The binder covers a largely hydrophobic surface of a phage tail protein from Alphaproteobacteria, formed by helices and neighbouring strands and loops, with charged residues scattered across it.

The target sequence, possibly one domain of the protein: MTRHPVQTVQGCRGPPQVGLRQTPYLTTAHRPDRLDRNPQVSDVSISFRDGNLIRFQDVAETLGSKKAQAAFRRGLNRVGDTARTHTIRAVAKQVGLTQTKVRRFGGIRTIRANNSNLTYTIRSTGRHISLREFSARQFSYGVKAKPWGNQRRFQGTFIFAGNHRSGQFVGGGHVFHRTTSASYPIKMMFGPAIPREIIKDESAKAFEDKSLDLPDRIAHEVRAITDGVVD

The starting design, a 78-residue minibinder built around two helices: DMGVEVPLRILEKTIPILREIYEKLEAKLREAPEGDEKRRAKIREQMEDVGALLRFSQLYYPQYMREREEQRRREAQQ

The two are predicted to dock like this:
Amino acid sequence: MTRHPVQTVQGCRGPPQVGLRQTPYLTTAHRPDRLDRNPQVSDVSISFRDGNLIRFQDVAETLGSKKAQAAFRRGLNRVGDTARTHTIRAVAKQVGLTQTKVRRFGGIRTIRANNSNLTYTIRSTGRHISLREFSARQFSYGVKAKPWGNQRRFQGTFIFAGNHRSGQFVGGGHVFHRTTSASYPIKMMFGPAIPREIIKDESAKAFEDKSLDLPDRIAHEVRAITDGVVD
Amino acid sequence: DMGVEVPLRILEKTIPILREIYEKLEAKLREAPEGDEKRRAKIREQMEDVGALLRFSQLYYPQYMREREEQRRREAQQ
């Protein structure tokens, strides 16, 4: 059983990165300017279109047929929707969350192909997710949580949800660690970030694997434009 | 290195299917009554639509991407 290595900038040593360089050859939208303990992860896009040499505009002009473009568009969108479903399912398993939480924390948006843009794109935006979201529980040694679906002990950490003098809830039930021997300052612990996870490992594979359905789907859409002349 | 691998392999697999569809349309055109110009014009339009996809799939995209992949392989052997 191959597990996603437990890695967290907030409490794990540098995790082993499997030699998984095979993000699909997809268009990426953004990269973060720099990394820190809680970086804002920029937008990430994955798509079926080759973004290297052949642009959407060139494909549309080369086809020269509106019905052909529409058939390709419909095929892309049908397979893309299926690929999105399988990718979200894979991300959820990879990070140890429900699909609902993946959609919420991952800022999942879909840009469907249209006649002016023959690509199907999934965009994801979001920060590293608080370790609290990964079934965090308090024990004597610290917090036990399940980031990336793997249970781990986080020595010297604690869950804090105390009241503040201002009457506001403080800590929010998040997982913290102290940065010194003093009671303060404390820093929040985080797990994976959906935008970083969706483009690697089993999540990237799920998107790529479903793209293999595209030839049969396109054939189906092409038969449809023959209006029953060809079955 | 490219999203080419995904779209290239996908389009190459459609070629025999699109060719079959095109050939069936050709047969239907030959079978259509000569006086039924509306049906014949419709089938010709459908052949042009399918033909555009076939030409794109067969000649433009896969051939170009194969040459790119071959070039990359030579450079990697350097």
């Amino acid at each position: 059983m191959t597990r996603h290595p437990v890695q967290t900038v907030q409490g794990c040593r540098g995790p082993p990165q499997v030699g998984l360089r095979q993000t699909p050859y997809l268009t990426t939208a953004h990269r973060p300017d720099r990394l820190d303990r809680n970086p804002q992860v920029s937008d990430v896009s994955i798509s079926f279109r080759d973004g290297n040499l052949i642009r959407f505009q060139d494909v549309a002009e080369t086809l020269g047929s509106k019905k052909a473009q529409a058939a390709f568009r419909r095929g892309l969108n049908r397979v893309g929707d299926t690929a999105r479903t399988h990718t979200i399912r894979a991300v959820a398993k990879q990070v140890g969350l429900t699909q609902t939480k993946v959609r919420r924390f991952g800022g999942i948006r879909t840009i469907r192909a249209n006649n002016s843009n023959l690509t199907y794109t999934i965009r994801s935006t979001g920060r590293h997710i608080s370790l609290r979201e990964f079934s965090a529980r308090q024990f004597s040694y610290g917090v036990k949580a399940k980031p990336w679906g793997n249970q781990r002990r986080f020595q010297g950490t604690f869950i804090f949800a105390g009241n503040h003098r201002s009457g506001q809830f403080v800590g929010g039930g998040h997982v913290f660690h102290r940065t010194t021997s003093a009671s303060y300052p404390i820093k929040m612990m985080f797990g994976p970030a959906i935008p970083r996870e969706i483009i690697k490992d089993e999540s990237a594979k799920a998107f790529e694997d479903k793209s293999l359905d595209l030839p049969d789907r396109i054939a189906h859409e092409v038969r449809a434009i023959t209006d029953g002349v060809v079955d | 290195d490219m999203g080419v691998e995904v779209p290239l392999r996908i389009l190459e697999k459609t070629i025999p299917i699109l060719r079959e569809i095109y050939e069936k349309l050709e047969a239907k055109l030959r079978e259509a009554p000569e006086g039924d110009e509306k049906r014949r014009a419709k089938i010709r339009e459908q052949m042009e639509d399918v033909g555009a996809l076939l030409r794109f799939s067969q000649l433009y995209y896969p051939q170009y991407m194969r040459e790119r992949e071959e070039q990359r392989r030579r450079e990697a052997q350097q």

All structures and binding effects here are predicted by computation, not measured by experiment. Each step makes substitutions in the binder and is compared with the reference, the best design so far.

## Both ends of helix 1

What does P7R/K24W/K28A do to the starting design? It ranks lower. In the reference, binder P7 rests against target D50, while K24 and K28 lie on target V230 and V229. The variant cannot be placed reliably, so its contacts are unknown and no single substitution can be blamed.

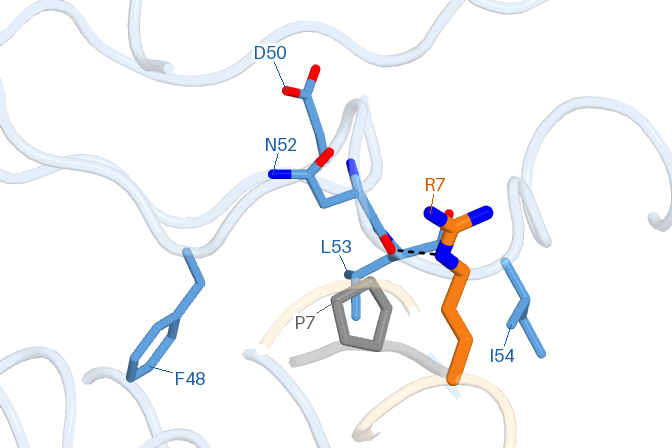
P7R near target F48, D50 and L53, with the old side chain gray, the new one orange and target residues blue, as in all close-ups. Only one of the repeated predictions is pictured each time, with dashes for its possible hydrogen bonds; a bond that most other predictions lack is treated as absent in the text.

## The middle of helix 2

How does D49E/A52M fare? Predicted binding is essentially unchanged. The longer E49 keeps the hydrogen bond to target S65 but leaves target K67, while M52 reaches target L63, which alanine only grazed. The binder shifts and its V50 loses target V222, so gains and losses may cancel.

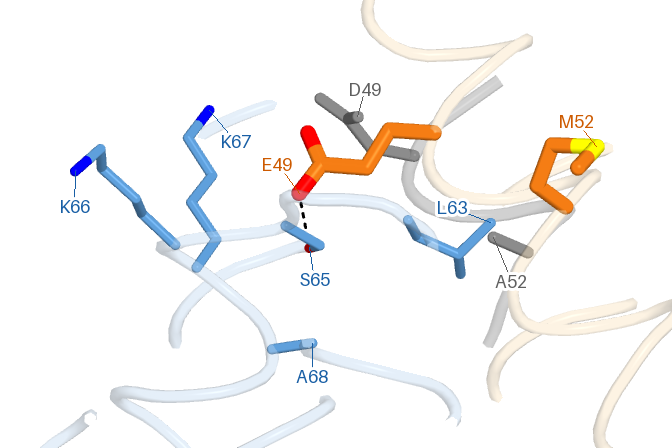
D49E/A52M near target L63, S65 and K67, with the old binder overlaid on the new pose.

## The N-terminus

Does M2I/G3N/V6P make a difference? It ranks level with the reference. These binder positions, in the opening loop and early helix 1, only skim the target before the change and do no more afterwards. The binder moves, bringing its I10 against target L212.

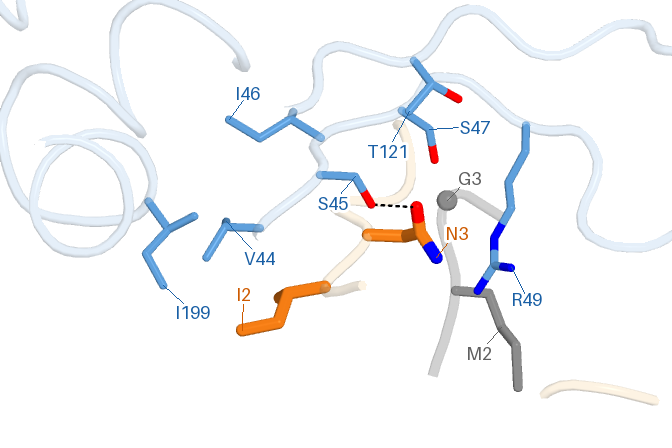
M2I/G3N near target S45, T121 and I199, with the old binder overlaid on the new pose.

## The loop and both helices

What about M2N/K28T/F56L? It performs comparably in silico. Binder N2 and V4 form backbone hydrogen bonds with the target strand at S45 and S47. T28 still meets target V229, and L56 stays on target V59 and L63. The repositioned binder loses contacts with target D50, S65 and V222, perhaps offsetting the strand pairing.

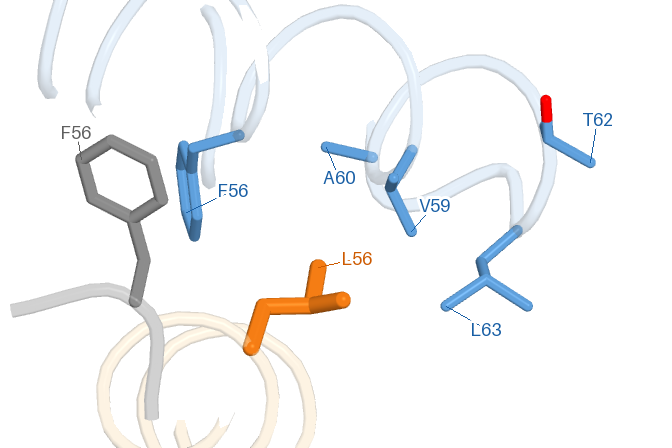
F56L among target F56, V59, A60 and L63.

## Two aliphatic replacements

Where does K42L/L53I, in helix 2, leave the design? The ranking hardly moves. Binder L42 gives up the salt bridge to target D227, while I53 keeps target A68 and adds V222 as the binder resettles. Either the bridge contributes little or the new packing compensates.

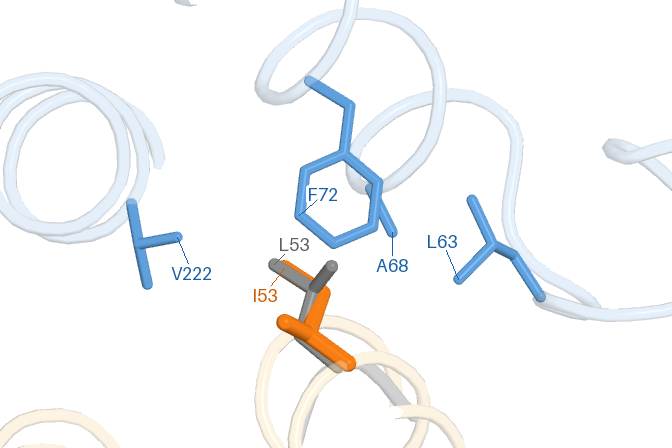
L53I among target L63, A68, F72 and V222.

## Three polar replacements

What follows from V6N/P7K/Q46T? Predicted binding is weaker. In the reference, binder V6 brushes target S211, P7 meets D50, and Q46 in helix 2 hydrogen-bonds to the backbone of target T226. Threonine may be too short for that bond, and this is another unfavourable variant with a basic residue at position 7. Without a dependable placement, neither explanation can be checked.

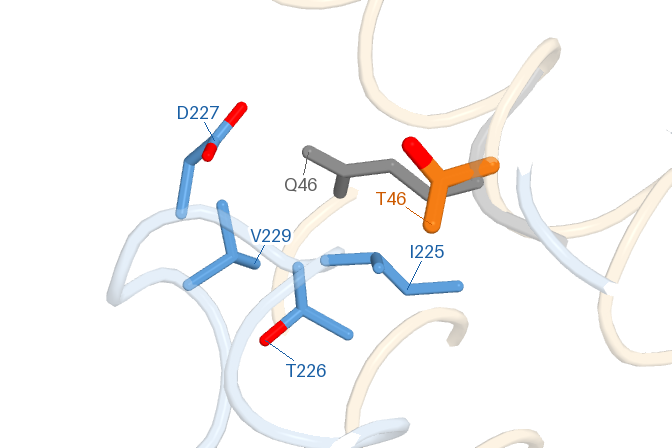
Q46T near target T226 and D227, with the variant overlaid on the earlier design's pose.

## The far end of helix 2

What is the effect of L59V/E67M? The modelled interface improves greatly, and this design becomes the reference. Neither binder position holds a consistent target contact before or after. The binder shifts, with V6 gaining target E208 and P7 leaving D50. Removing a negative charge in the vicinity of target D50 might help, but the contacts do not explain so large a gain.

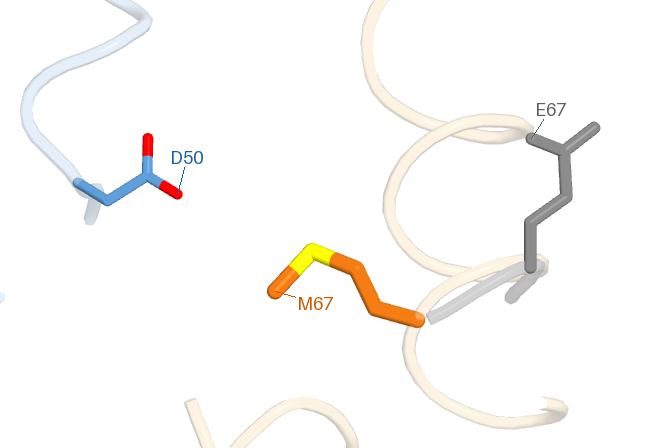
E67M and target D50, with the old binder overlaid on the new pose.

## Trading polar for nonpolar

How does R9A/Q63L compare with the new reference? It ranks far lower. Binder R9 in helix 1 lay against target L212, which alanine no longer reaches. In helix 2, L63 meets target I54 where glutamine had no lasting partner. Arginine's long stem can cover a hydrophobic neighbour, so its loss plausibly matters, although the binder also moves.

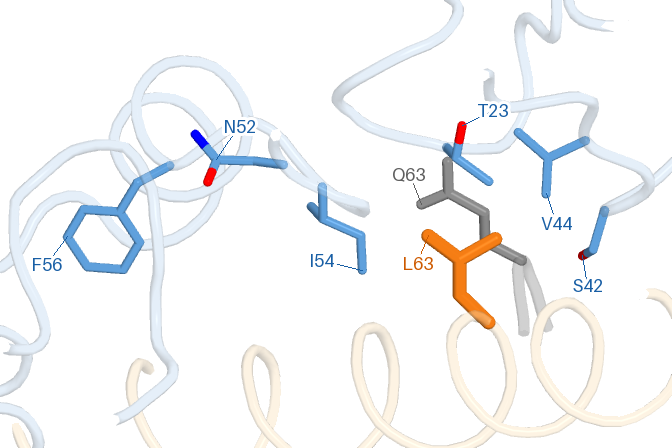
Q63L near target N52, I54 and F56.

## Three smaller side chains

What happens with M2A/I10A/D49G? It underperforms badly in silico, and no trustworthy arrangement emerges. Binder M2 had no regular partner, but I10 covered target L214 and P215, and D49 engaged target S65 and K67. Alanine removes hydrophobic bulk, while glycine removes a hydrogen-bonding group and tends to destabilize helices; either could contribute.

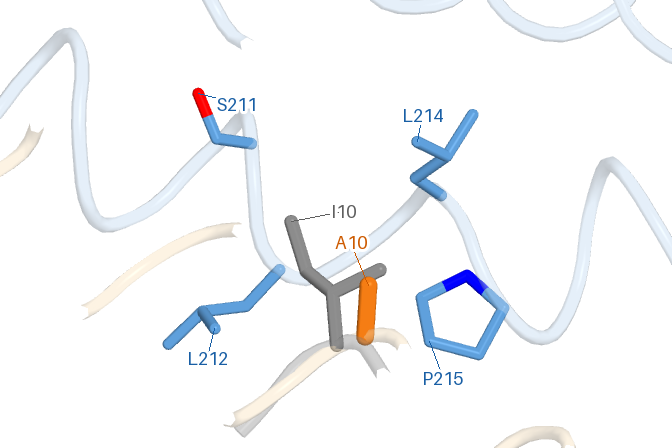
I10A near target L212, L214 and P215, with the variant overlaid on the earlier design's pose.

## Two larger side chains

Does V6I/Q63Y change the picture? The design ranks about the same. Binder I6 adds target F207 to its contact with E208, Y63 reaches target L53, and R9 forms a salt bridge with target E208. These sites appear to accept extra bulk without rewarding it.

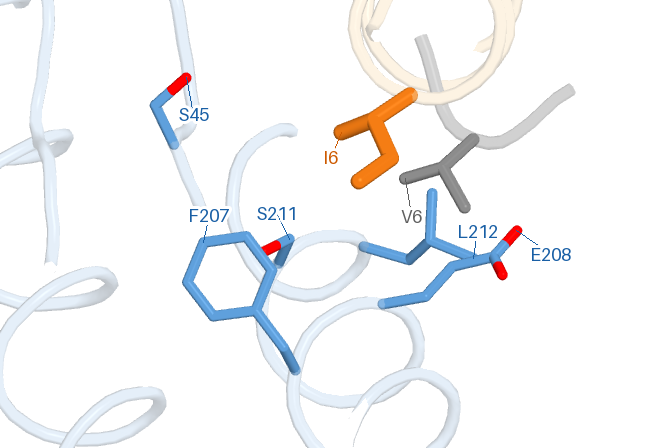
V6I near target F207, E208 and L212.

## Moving a lysine

How does K13Y/E45K turn out? It is predicted to weaken binding sharply. In helix 1, Y13 keeps target P215 and adds D216, but cannot offer that acid a positive charge. In helix 2, E45 sat near target K67, whereas K45 grazes G64. Both substitutions plausibly worsen the charge match, and the displaced binder loses the contacts of V6 with target E208 and I17 with target P215.

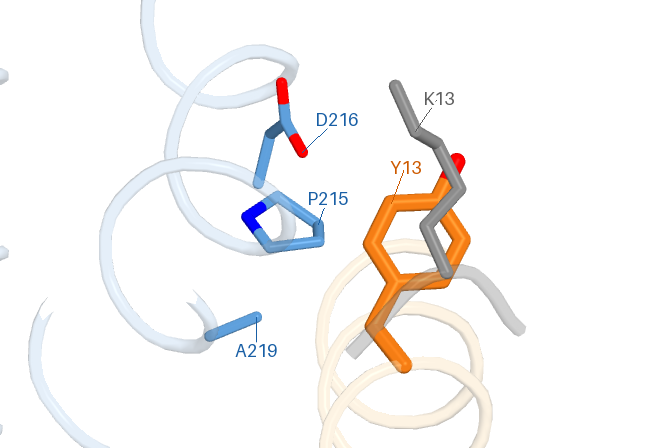
K13Y beside target P215, D216 and A219.

## An alanine in each helix

What comes of T14A/Y60A? Predicted binding is much weaker, with no reliable placement of the binder. Its T14 only brushed target P215 and I218, and Y60 only skimmed target R49, N52 and F56. Such light contacts do not explain the drop; these side chains may help fill the interface or support the binder's fold.

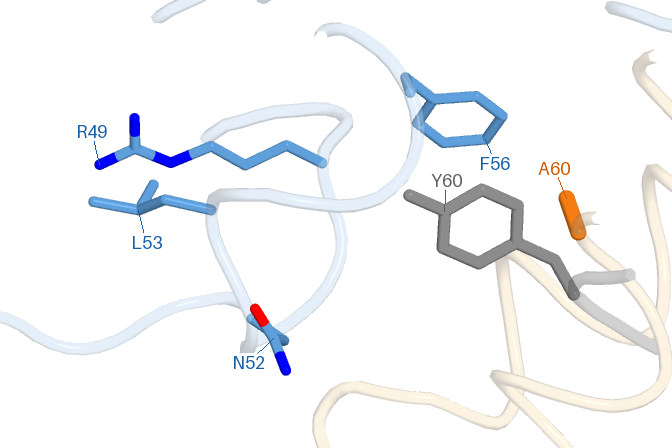
Y60A near target R49, N52, L53 and F56.

## The first residue and helix 2

What does D1L/Q46Y/A52S bring? It ranks below the reference. Binder L1 finds target R123, and S52 hydrogen-bonds to the backbone of target L63. Y46 touches target T226, D227 and V229, exchanging glutamine's backbone hydrogen bond for one to D227. The binder shifts, however, and its V6, R9 and L25 lose target E208, L212 and V229, respectively. The new contacts may come at the expense of helix 1's fit.

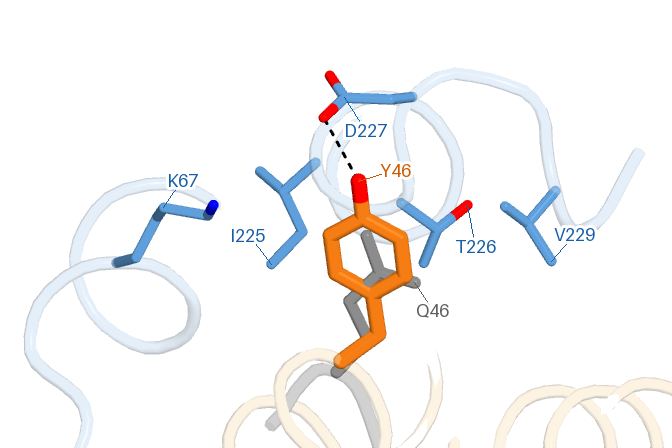
Q46Y beside target T226, D227 and V229.

## One turn apart

What happens to helix 1 with I10A/T14Q? The design underperforms by a wide margin in silico and cannot be positioned with confidence. Binder I10 and T14 previously flanked target P215, with I10 also on L214. Both variants containing I10A fare very poorly, which suggests a need for bulk there, though neither isolates it.

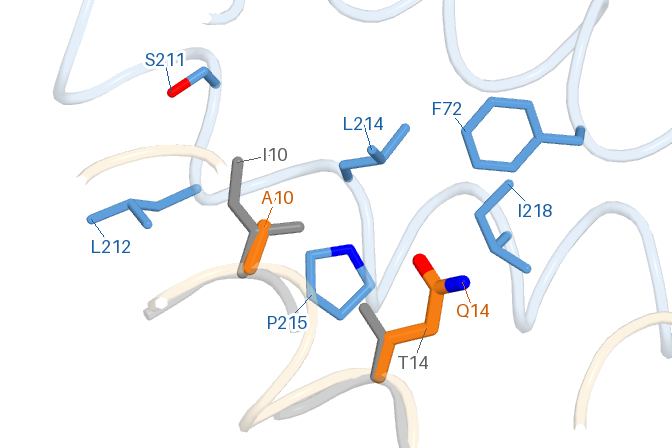
I10A/T14Q near target L214, P215 and I218.

## Two phenylalanines and a serine

How does I21F/A52S/Y64F perform? It is predicted to strengthen binding and becomes the reference. In helix 1, F21 keeps target V222 and R223 and extends to A219 and V230, a broad patch suited to a ring. In helix 2, S52 hydrogen-bonds to the backbone of target L63, and F64 settles against target F48, which tyrosine only grazed. Binder L18, L25 and K42 each lose a contact. The credit cannot be divided, and A52S has also appeared in a lower-ranking design.

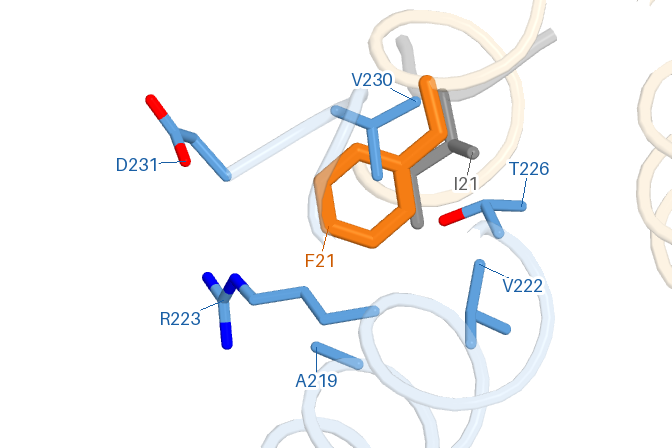
I21F among target A219, V222, R223 and V230.

## Glycine, valine and threonine

What does G3N/V6P/T14A do to this reference? The modelled interface deteriorates markedly. Binder N3 grazes target E208, P6 keeps valine's contact with it, and A14 no longer brushes target I218. Elsewhere, binder M2 loses target E208, and binder F56 loses target F72 and L118. G3N and V6P were tolerated earlier, and every variant replacing T14 has fared poorly, so suspicion falls on T14A, although the reference has since changed.

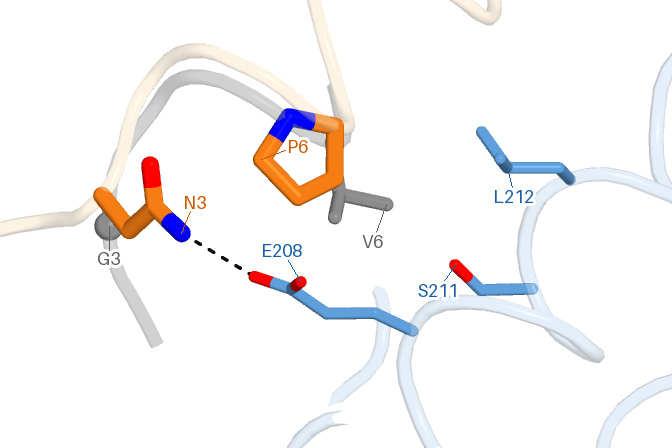
V6P/G3N near target E208, S211 and L212.

## Aliphatic residues in helix 1

Where does P7L/F21I land? It ranks far below the reference. Binder L7 reaches target N52 and L53, whereas proline skimmed S47 and F48. I21 touches only target T226, abandoning the ring's patch, and the shifted binder loses the salt bridge from E45 to target K67. This fits a preference for phenylalanine at 21, but every variant replacing P7 also ranks lower.

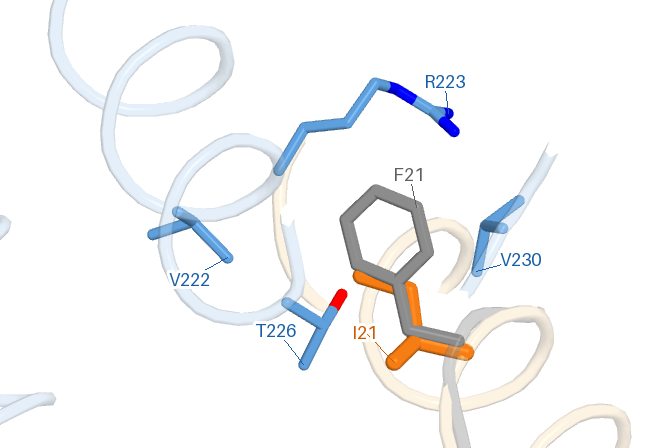
F21I near target V222, R223, T226 and V230, with the old binder overlaid on the new pose.

## Histidine and valine

And how does M2H/L53V fare? Predicted binding is far weaker. Binder M2 now lies across target S45, F207 and E208, but histidine merely grazes E208. In helix 2, V53 meets target L63 instead of A68 and F72, and as the binder moves its I10 loses target F48 and L212. Valine may be too short where isoleucine was tolerated. Position 2 accepted substitutions earlier, when it had little contact to lose.

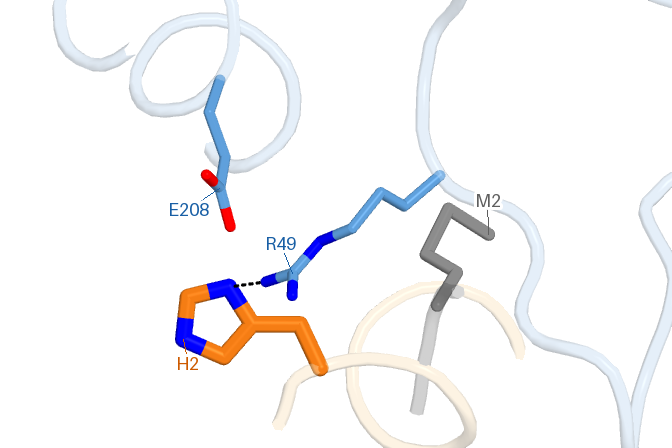
M2H near target R49 and E208.

## What the target favors

The best design carries I21F/A52S/L59V/Y64F/E67M and ranks far above the start, with a confidently predicted interface.

Its sequence: DMGVEVPLRILEKTIPILREFYEKLEAKLREAPEGDEKRRAKIREQMEDVGSLLRFSQVYYPQFMRMREEQRRREAQQ

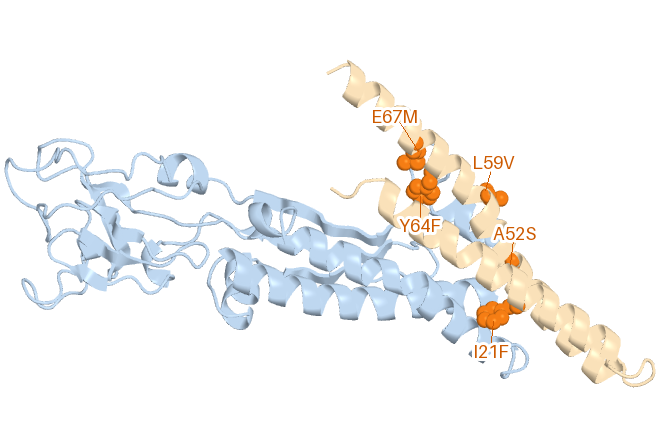
The final complex, with the target pale blue, the binder pale orange and side chains that differ from the start as orange spheres.

The predictions favor substantial hydrophobic side chains along both binder helices. In helix 1, I10 covers target F48, L212, L214 and P215, the stem of R9 lies on target L212, and F21 spans the patch around target V222. In helix 2, binder L53 meets target A68 and F72, binder F56 sits among target F48, V59, L63, F72 and L118, and Y60 and F64 join it on target F48. The binder's V59 and M67 together bring a large predicted gain that contacts leave unexplained.

Around this core, the predictions favor matched polar groups: binder K13 for target D216, E45 for target K67, and hydrogen bonds from Q46, D49 and S52 to target T226, S65 and L63, respectively.

Since substitutions always came in combination, the cautions are inferences. The predictions disfavor shrinking binder positions 9, 10, 21, 53 or 60, replacing P7 or T14, and upsetting the charges at 13 and 45. Extra contacts alone do not raise the ranking, particularly when they come with a loss of the existing fit.